A single tryptophan, set on a strand beside a run of arginine-rich helices, marks the binding site on this target, a bacterial plasmid stabilization protein. The binder is a nanobody of 114 residues. All structures here are computed, as is every verdict on whether a substitution helps, hurts or leaves binding alone; nothing is measured.

Target sequence: MIQLVWTHTFARTARRFLKRTPHLRGEFEHTLRQLEEDPSHPKLRLHPLKGKLAGKHAVSLTYSHRIVLILALEDDQIILLDVGTHDQAYR

Starting nanobody sequence: QVQLQESGGGLVQAGGSLRLSCAASGSSISDSVMGWYRQAPGKQREFVAISTDVITFYAGSVKGRFTISRDNAKNTVYLQMNSLEPEDTAVYYCNVQEGARRYWGQGTQVTVSA

Here is the predicted structure of the unmutated complex.
Amino acid sequence: MIQLVWTHTFARTARRFLKRTPHLRGEFEHTLRQLEEDPSHPKLRLHPLKGKLAGKHAVSLTYSHRIVLILALEDDQIILLDVGTHDQAYR
Amino acid sequence: QVQLQESGGGLVQAGGSLRLSCAASGSSISDSVMGWYRQAPGKQREFVAISTDVITFYAGSVKGRFTISRDNAKNTVYLQMNSLEPEDTAVYYCNVQEGARRYWGQGTQVTVSA
């Protein structure tokens, strides 16, 4: 089973995100569970990021929201970095 | 600066329960991100649970057995651990994040015998 690593930044941005969009809490938790079970699941739409975010990946949370992460699968880990909208997640 | 003191660890049989406490001093935890992590001998520290004012999330390996809670009036976070298994044996660390700063406790040993 994949271990999710909550970075300081992710913990802070997740808190902010869910205070502003509390109706998405269920989808947020479900997406994190899917990452633990199978990060390659088609619903996640896992994909590498480019440019200044090269080396990172994103998965879809909703149509307009994404989770930014690093895959460290040699250690059975996924490092959670950020959550937010397209404009917030690509910084 | 925040100081953290964990307590409540010990030796317990498989199937048993323990309640860990983490008392904070030096700052209020009401707006803080609180978490529990654990480290077994020879392994990396791993996430157990996190709590904020809007979300609680557990590692899949402990979901349904462990419950994180907080008492802001006592400036304390708890980890209730039920249905303990030998694989839960580790040093358990409390973590508080306040803004960009992270604070760790010294840890409390939990040992689960078969």

Residues are numbered sequentially along each chain, without an antibody numbering scheme. In the starting model, the target's tryptophan, W6, lies against F47, I50 and F57 of the binder. CDR2 spreads across the neighbouring helices, while CDR3 meets target H8. Each variant carries one substitution and is compared with the parent, meaning the best design so far.

The A100Y variant's predicted grip on the target is looser than the parent's. Binder A100, in CDR3, only grazes target R12, and with tyrosine in its place the nanobody can no longer be positioned with confidence. The ring may be too bulky for this spot, although there are no reliable new contacts to confirm that. Alanine stays.

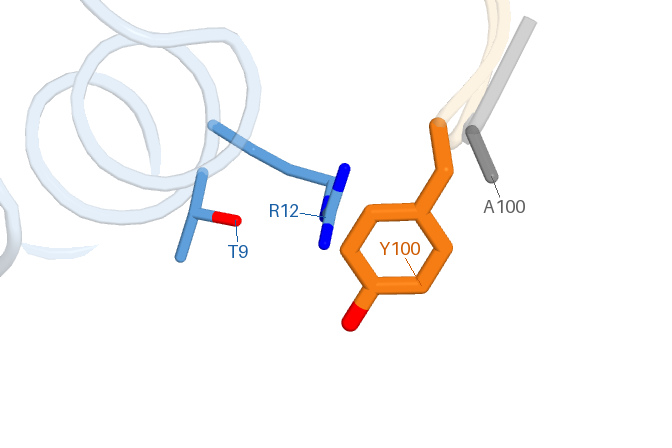
A100Y is laid onto the parent's pose near target T9 and R12, with the old side chain gray, the new one orange and target residues blue, as in all the close-ups. The close-ups each come from a single predicted structure, whose polar contacts are dashed; some don't hold up in repeat predictions, and the text doesn't count them.

With A100L, engagement with the target likely fades. The light contact between alanine and target R12 again gives way to an uncertain pose. Since an aliphatic side chain fares poorly just as an aromatic one does, size is a more plausible cause than anything peculiar to tyrosine, and the parent is unchanged.

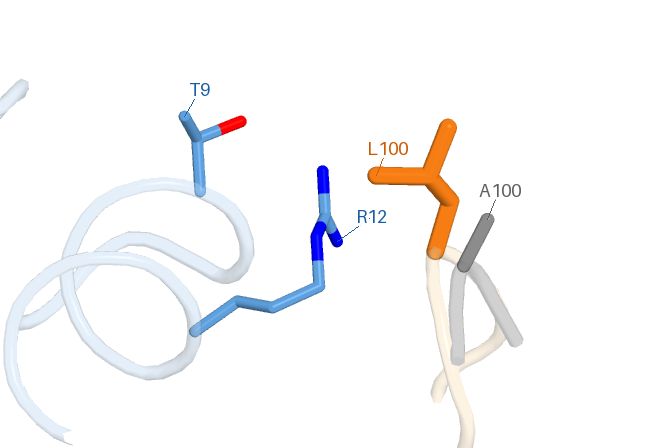
A100L is laid onto the parent's pose beside target T9 and R12.

If T52V is made, binding is predicted to be poorer. Binder T52, in CDR2, rests against R15 on a target helix, whereas the valine variant finds no dependable placement. Valine has nearly the shape of threonine but carries a methyl in place of the hydroxyl. This suggests that the hydroxyl matters, perhaps to the conformation of the loop, and threonine is retained.

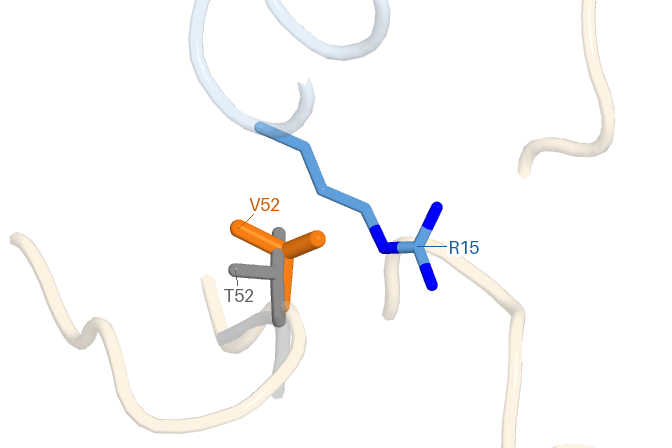
T52V is superimposed on the parent's pose next to target R15.

For V54I, the computed binding outlook is negative. In the parent, this CDR2 valine nestles among target R15, L18 and K19; with isoleucine, the model of the complex becomes unreliable. Both residues are hydrophobic and branched, so one reading is that the helix surface leaves little room for even one more carbon. The substitution is dropped.

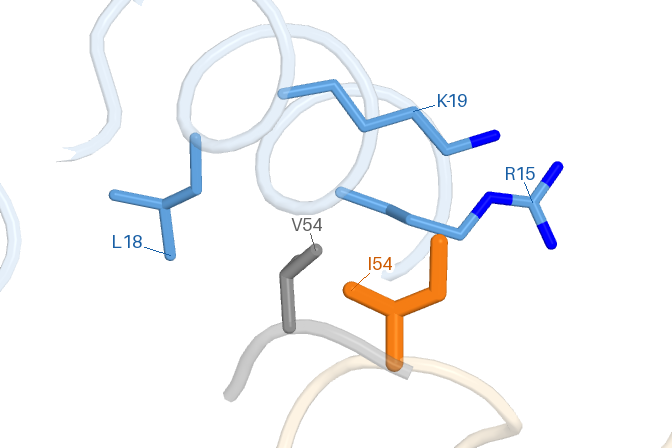
V54I is shown with target R15, L18 and K19.

For predicted binding, D53Y is of little consequence. Binder D53, in CDR2, forms salt bridges with target R15 and K19. Tyrosine gives these up and lies against target H8, with the nanobody in a different pose. A similar outcome can therefore conceal a different interface, and it does not show that the two side chains do the same job. The parent keeps aspartate.

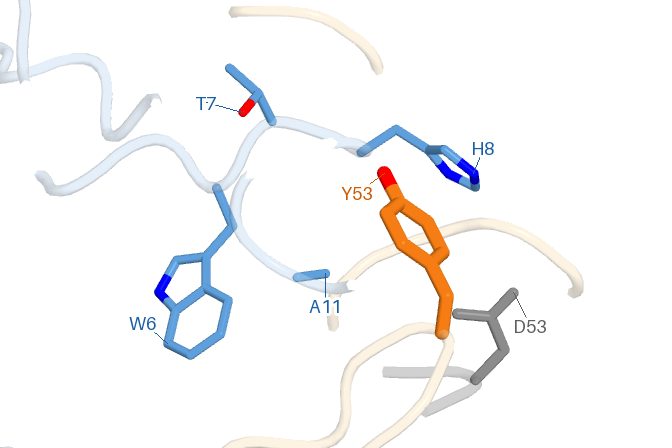
D53Y is shown near target W6, T7, H8 and A11, with the parent laid onto the new pose.

The Y58E variant is predicted to bind far more strongly. This CDR2 position hydrogen-bonds to target R33 through the backbone both before and after. Elsewhere, binder I55 gains contact with target R15, and binder Q44 loses its hydrogen bond to target Q77.

These shifts do not readily explain so large a gain. A negative charge may suit the arginine-rich surroundings, though E58 forms no salt bridge in the model. The variant becomes the parent.

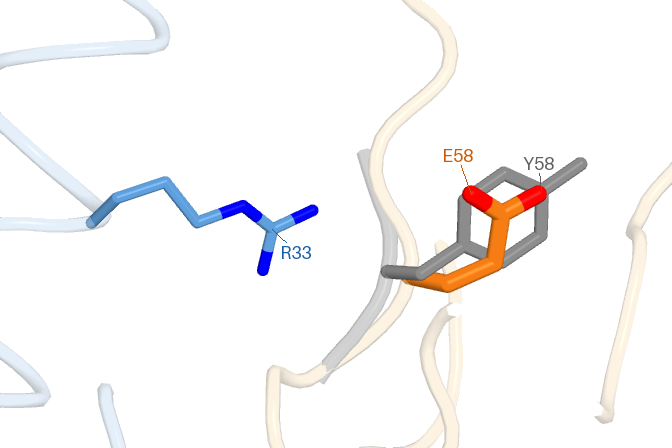
Y58E is shown beside target R33.

The F57Y variant's modelled grip is about as tight as before. Binder F57, in CDR2, spans strand and helix, touching target L4, W6, E29, L32 and R33. Tyrosine loses L4, keeps the rest and adds hydrogen bonds to target R33 and E36, while binder Q44 regains its bond to target Q77. New hydrogen bonds often only repay the cost of taking polar groups out of water, which may be the case here. Phenylalanine stays.

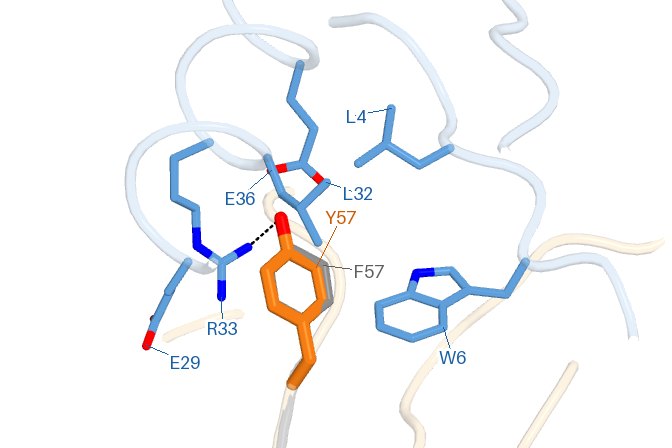
F57Y is shown among target L4, W6, E29, L32, R33 and E36.

With V33I, engagement is expected to intensify. Valine at this CDR1 position contacts target A11, and the longer isoleucine keeps that contact while reaching target R15 as well. Binder D31 loses a salt bridge to the same arginine. Arginine has a hydrocarbon stem as well as a charged tip, and added packing against it plausibly outweighs the lost ion pair. V33I joins Y58E in the parent.

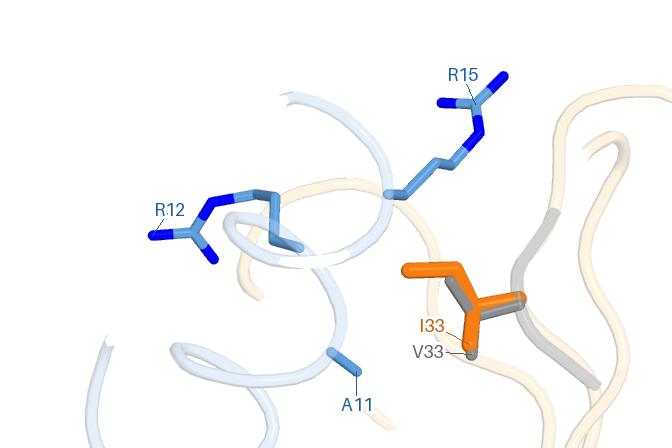
V33I is shown with target A11, R12 and R15.

If D53R is made, computed binding is much poorer. The aspartate's salt bridges to target R15 and K19 disappear, the arginine finds no lasting partner, and the pose changes. Repulsion from those positive target residues is a reasonable inference. Uncharged tyrosine is tolerated here in an earlier parent, so reversing the charge seems more costly than removing it. The variant is set aside.

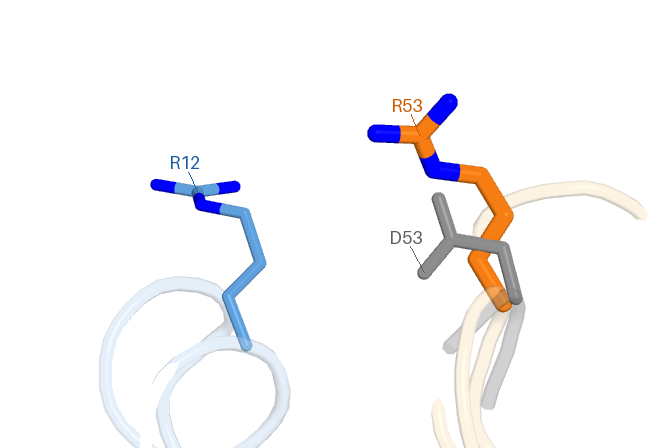
D53R is shown near target R12, with the parent laid onto the new pose.

For E58Y, which restores the starting residue, the predicted outlook is strongly negative. The backbone hydrogen bond to target R33 persists, but binder I55 trades its contacts with target A14 and R15 for target F28. Glutamate is thus preferred whether the binder has valine or isoleucine at position 33. In both comparisons it goes with contact between binder I55 and target R15, hinting at an effect on how CDR2 sits. E58 is kept.

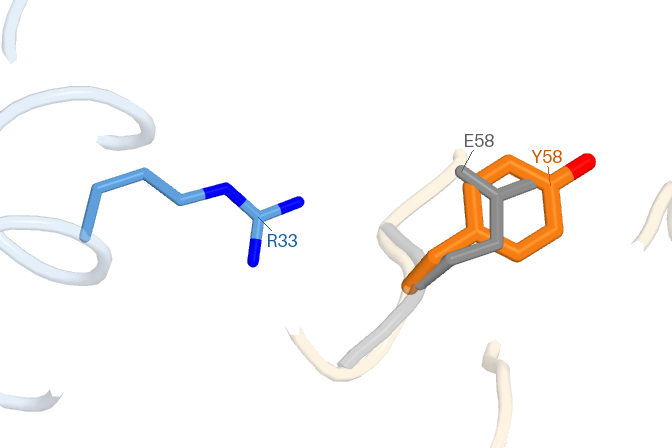
E58Y is shown beside target R33.

For modelled binding, T52S is very harmful. Threonine leans on target R15, but serine merely brushes target A11 in an altered pose. Serine keeps the hydroxyl and lacks the methyl, complementing the earlier valine, which keeps the branched shape and lacks the hydroxyl. Together they suggest that this position uses both features of threonine, which remains in place.

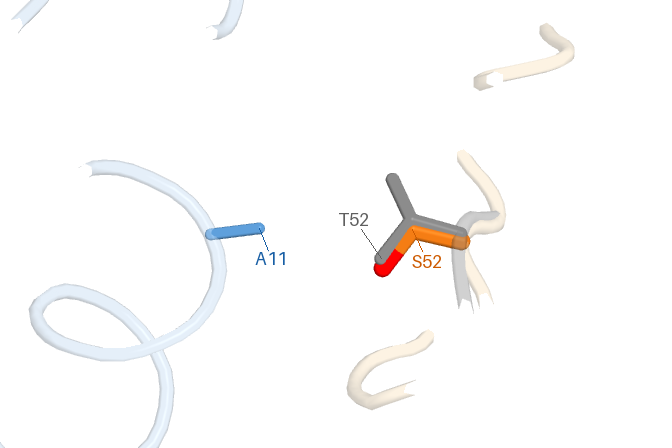
T52S is shown near target A11, with the parent superimposed on the new pose.

The F57Y variant, now made in the parent carrying I33, is predicted to bind about as strongly as that parent. Again the ring holds on to target W6, E29, L32 and R33 and lets go of L4, and the tyrosine hydrogen-bonds to R33 and E36. The repeat supports the idea that the shared aromatic ring does the main work. The substitution is not carried forward.

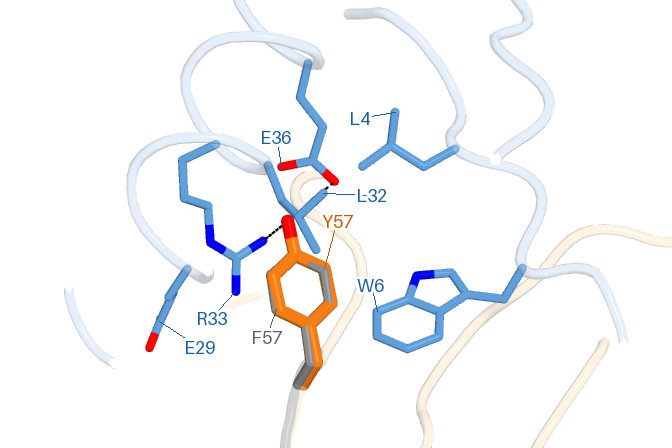
F57Y is shown with target L4, W6, E29, L32, R33 and E36.

The I55Q variant's computed grip is far looser than before. Binder I55, in CDR2, sits in a patch formed by target W6, A14, R15 and L18, and glutamine retains only L18. The losses spread: binder V54 parts from target R15, binder K63 loses a salt bridge to target E29, and binder Q97 loses its hydrogen bond to the backbone of target H8. A polar amide seems ill suited to this largely nonpolar patch, and the parent stands.

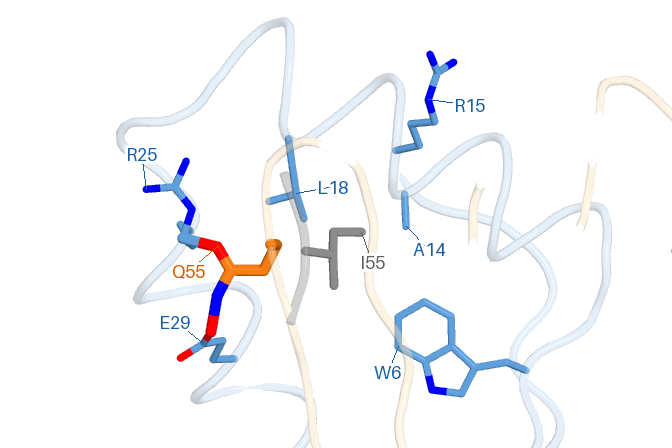
I55Q is shown among target W6, A14, R15, L18, R25 and E29.

With G99Y, predicted engagement remains steady. The CDR3 glycine hardly meets target R12, while the tyrosine variant makes a backbone hydrogen bond with it. The ring itself gains no packing partner, which may be why so much added side chain changes so little. Glycine is retained.

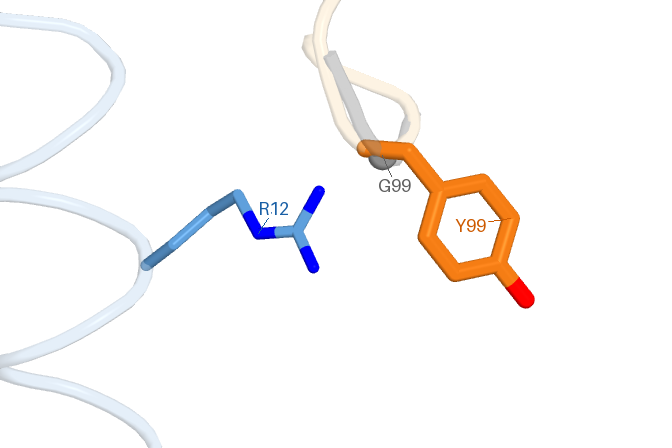
G99Y is shown next to target R12.

If I55F is made, binding is expected to be better. Phenylalanine touches the same target residues as isoleucine, namely W6, A14, R15 and L18, so the identity of the partners does not explain the gain. The larger, flat ring probably fills the space between the tryptophan and the helix more completely while keeping it nonpolar. I55F is carried forward with V33I and Y58E.

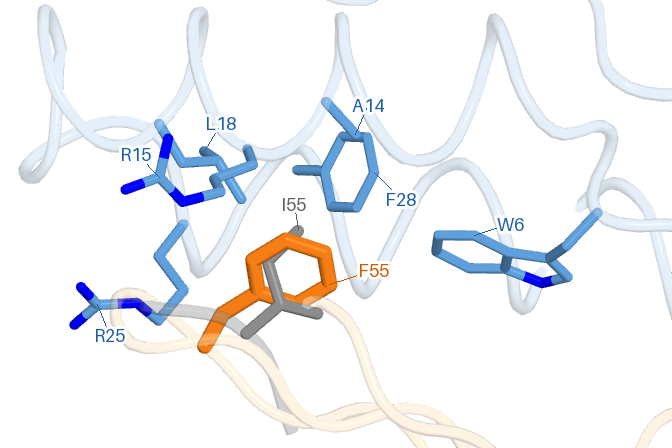
I55F is shown among target W6, A14, R15, L18, R25 and F28.

For A100S, the modelled binding outlook is neutral. In this parent the alanine skims target H8, and serine does the same. Alongside the tyrosine and leucine results in the starting design, this suggests that staying small matters more at binder position 100 than polarity does. The parent keeps alanine.

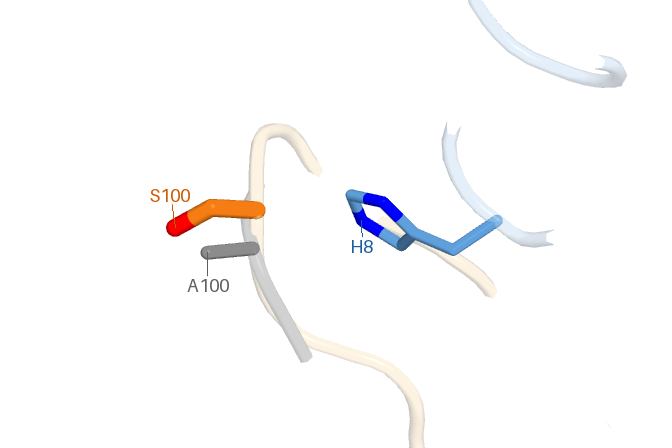
A100S is shown beside target H8.

For predicted binding, F55V is very damaging. Valine still reaches target L18 but loses the ring's contacts with W6, A14 and R15, and a new backbone hydrogen bond between binder G99 and target R12 does not compensate. Hydrophobic character alone is apparently not enough. Glutamine has length but is polar, valine is nonpolar but short, and the patch seems to call for both reach and a greasy surface. F55 stays.

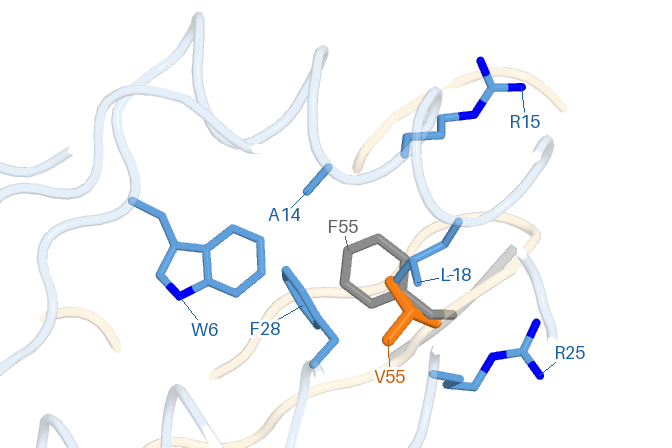
F55V is shown with target W6, A14, R15, L18, R25 and F28.

The R101A variant is expected to bind about as strongly as the parent. This CDR3 arginine has no persistent contact with the target, and alanine makes only a glancing one with target H8. When a long charged side chain can be cut back with so little effect, it probably contributes little to the interface. The parent is unchanged.

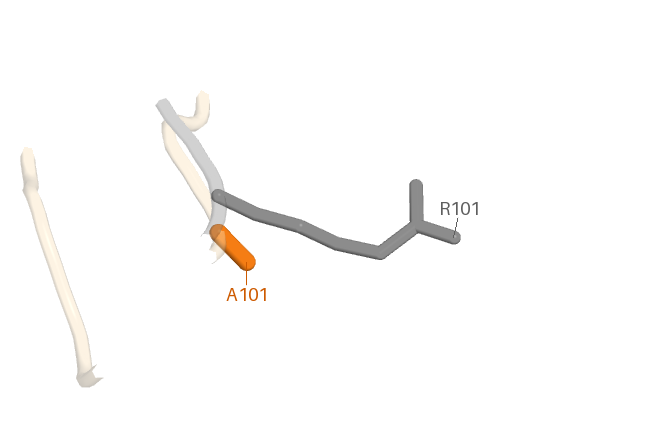
R101A is shown with no target residue close enough to be drawn.

The R102K variant's predicted grip is neither clearly tighter nor looser than before. Binder R102, in CDR3, hydrogen-bonds to the backbone of target W6 and lies against target H8. Lysine loses the bond and only just reaches H8. Those contacts may be worth less than they appear, although this substitution leaves the role of the positive charge untested. Arginine is kept.

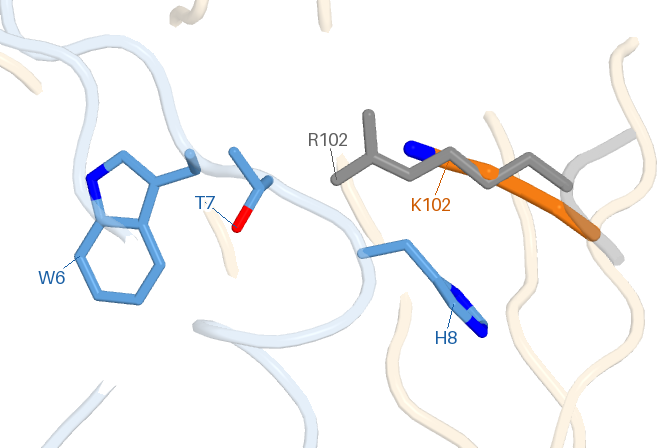
R102K is shown near target W6, T7 and H8.

The best design overall carries V33I, I55F and Y58E. It is predicted to bind far better than the starting nanobody, and its interface is modelled with confidence.

Final nanobody sequence: QVQLQESGGGLVQAGGSLRLSCAASGSSISDSIMGWYRQAPGKQREFVAISTDVFTFEAGSVKGRFTISRDNAKNTVYLQMNSLEPEDTAVYYCNVQEGARRYWGQGTQVTVSA

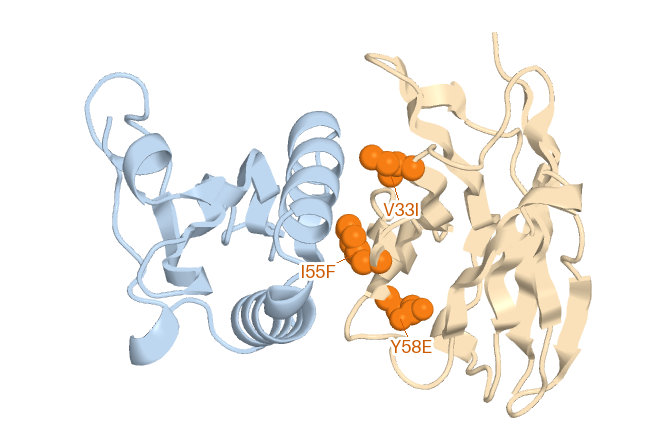
The whole final complex is shown with the target pale blue, the binder pale orange and the side chains that differ from the start as orange spheres.

Against this target, the predictions favor an interface carried by CDR2, with a hydrophobic centre around target W6. Binder position 55 does best with a large nonpolar side chain that spans from W6 to target A14, R15 and L18, with phenylalanine ahead of isoleucine. At binder position 57, either phenylalanine or tyrosine links W6 to the helix bearing target E29, L32 and R33. Around target R15, the preferred binder residues are isoleucine at 33, threonine at 52 and valine at 54, with aspartate at 53 offering a complementary charge. Glutamate is strongly favored over tyrosine at binder position 58, although its direct contact does not show why.

The predictions argue against a short or polar residue at binder position 55, a positive charge at 53, bulky side chains at 100, and even the conservative replacements tried at 52 and 54. In CDR3, the substitutions tried at 99, 101 and 102, like serine at 100, are tolerated but bring no clear gain in computed binding.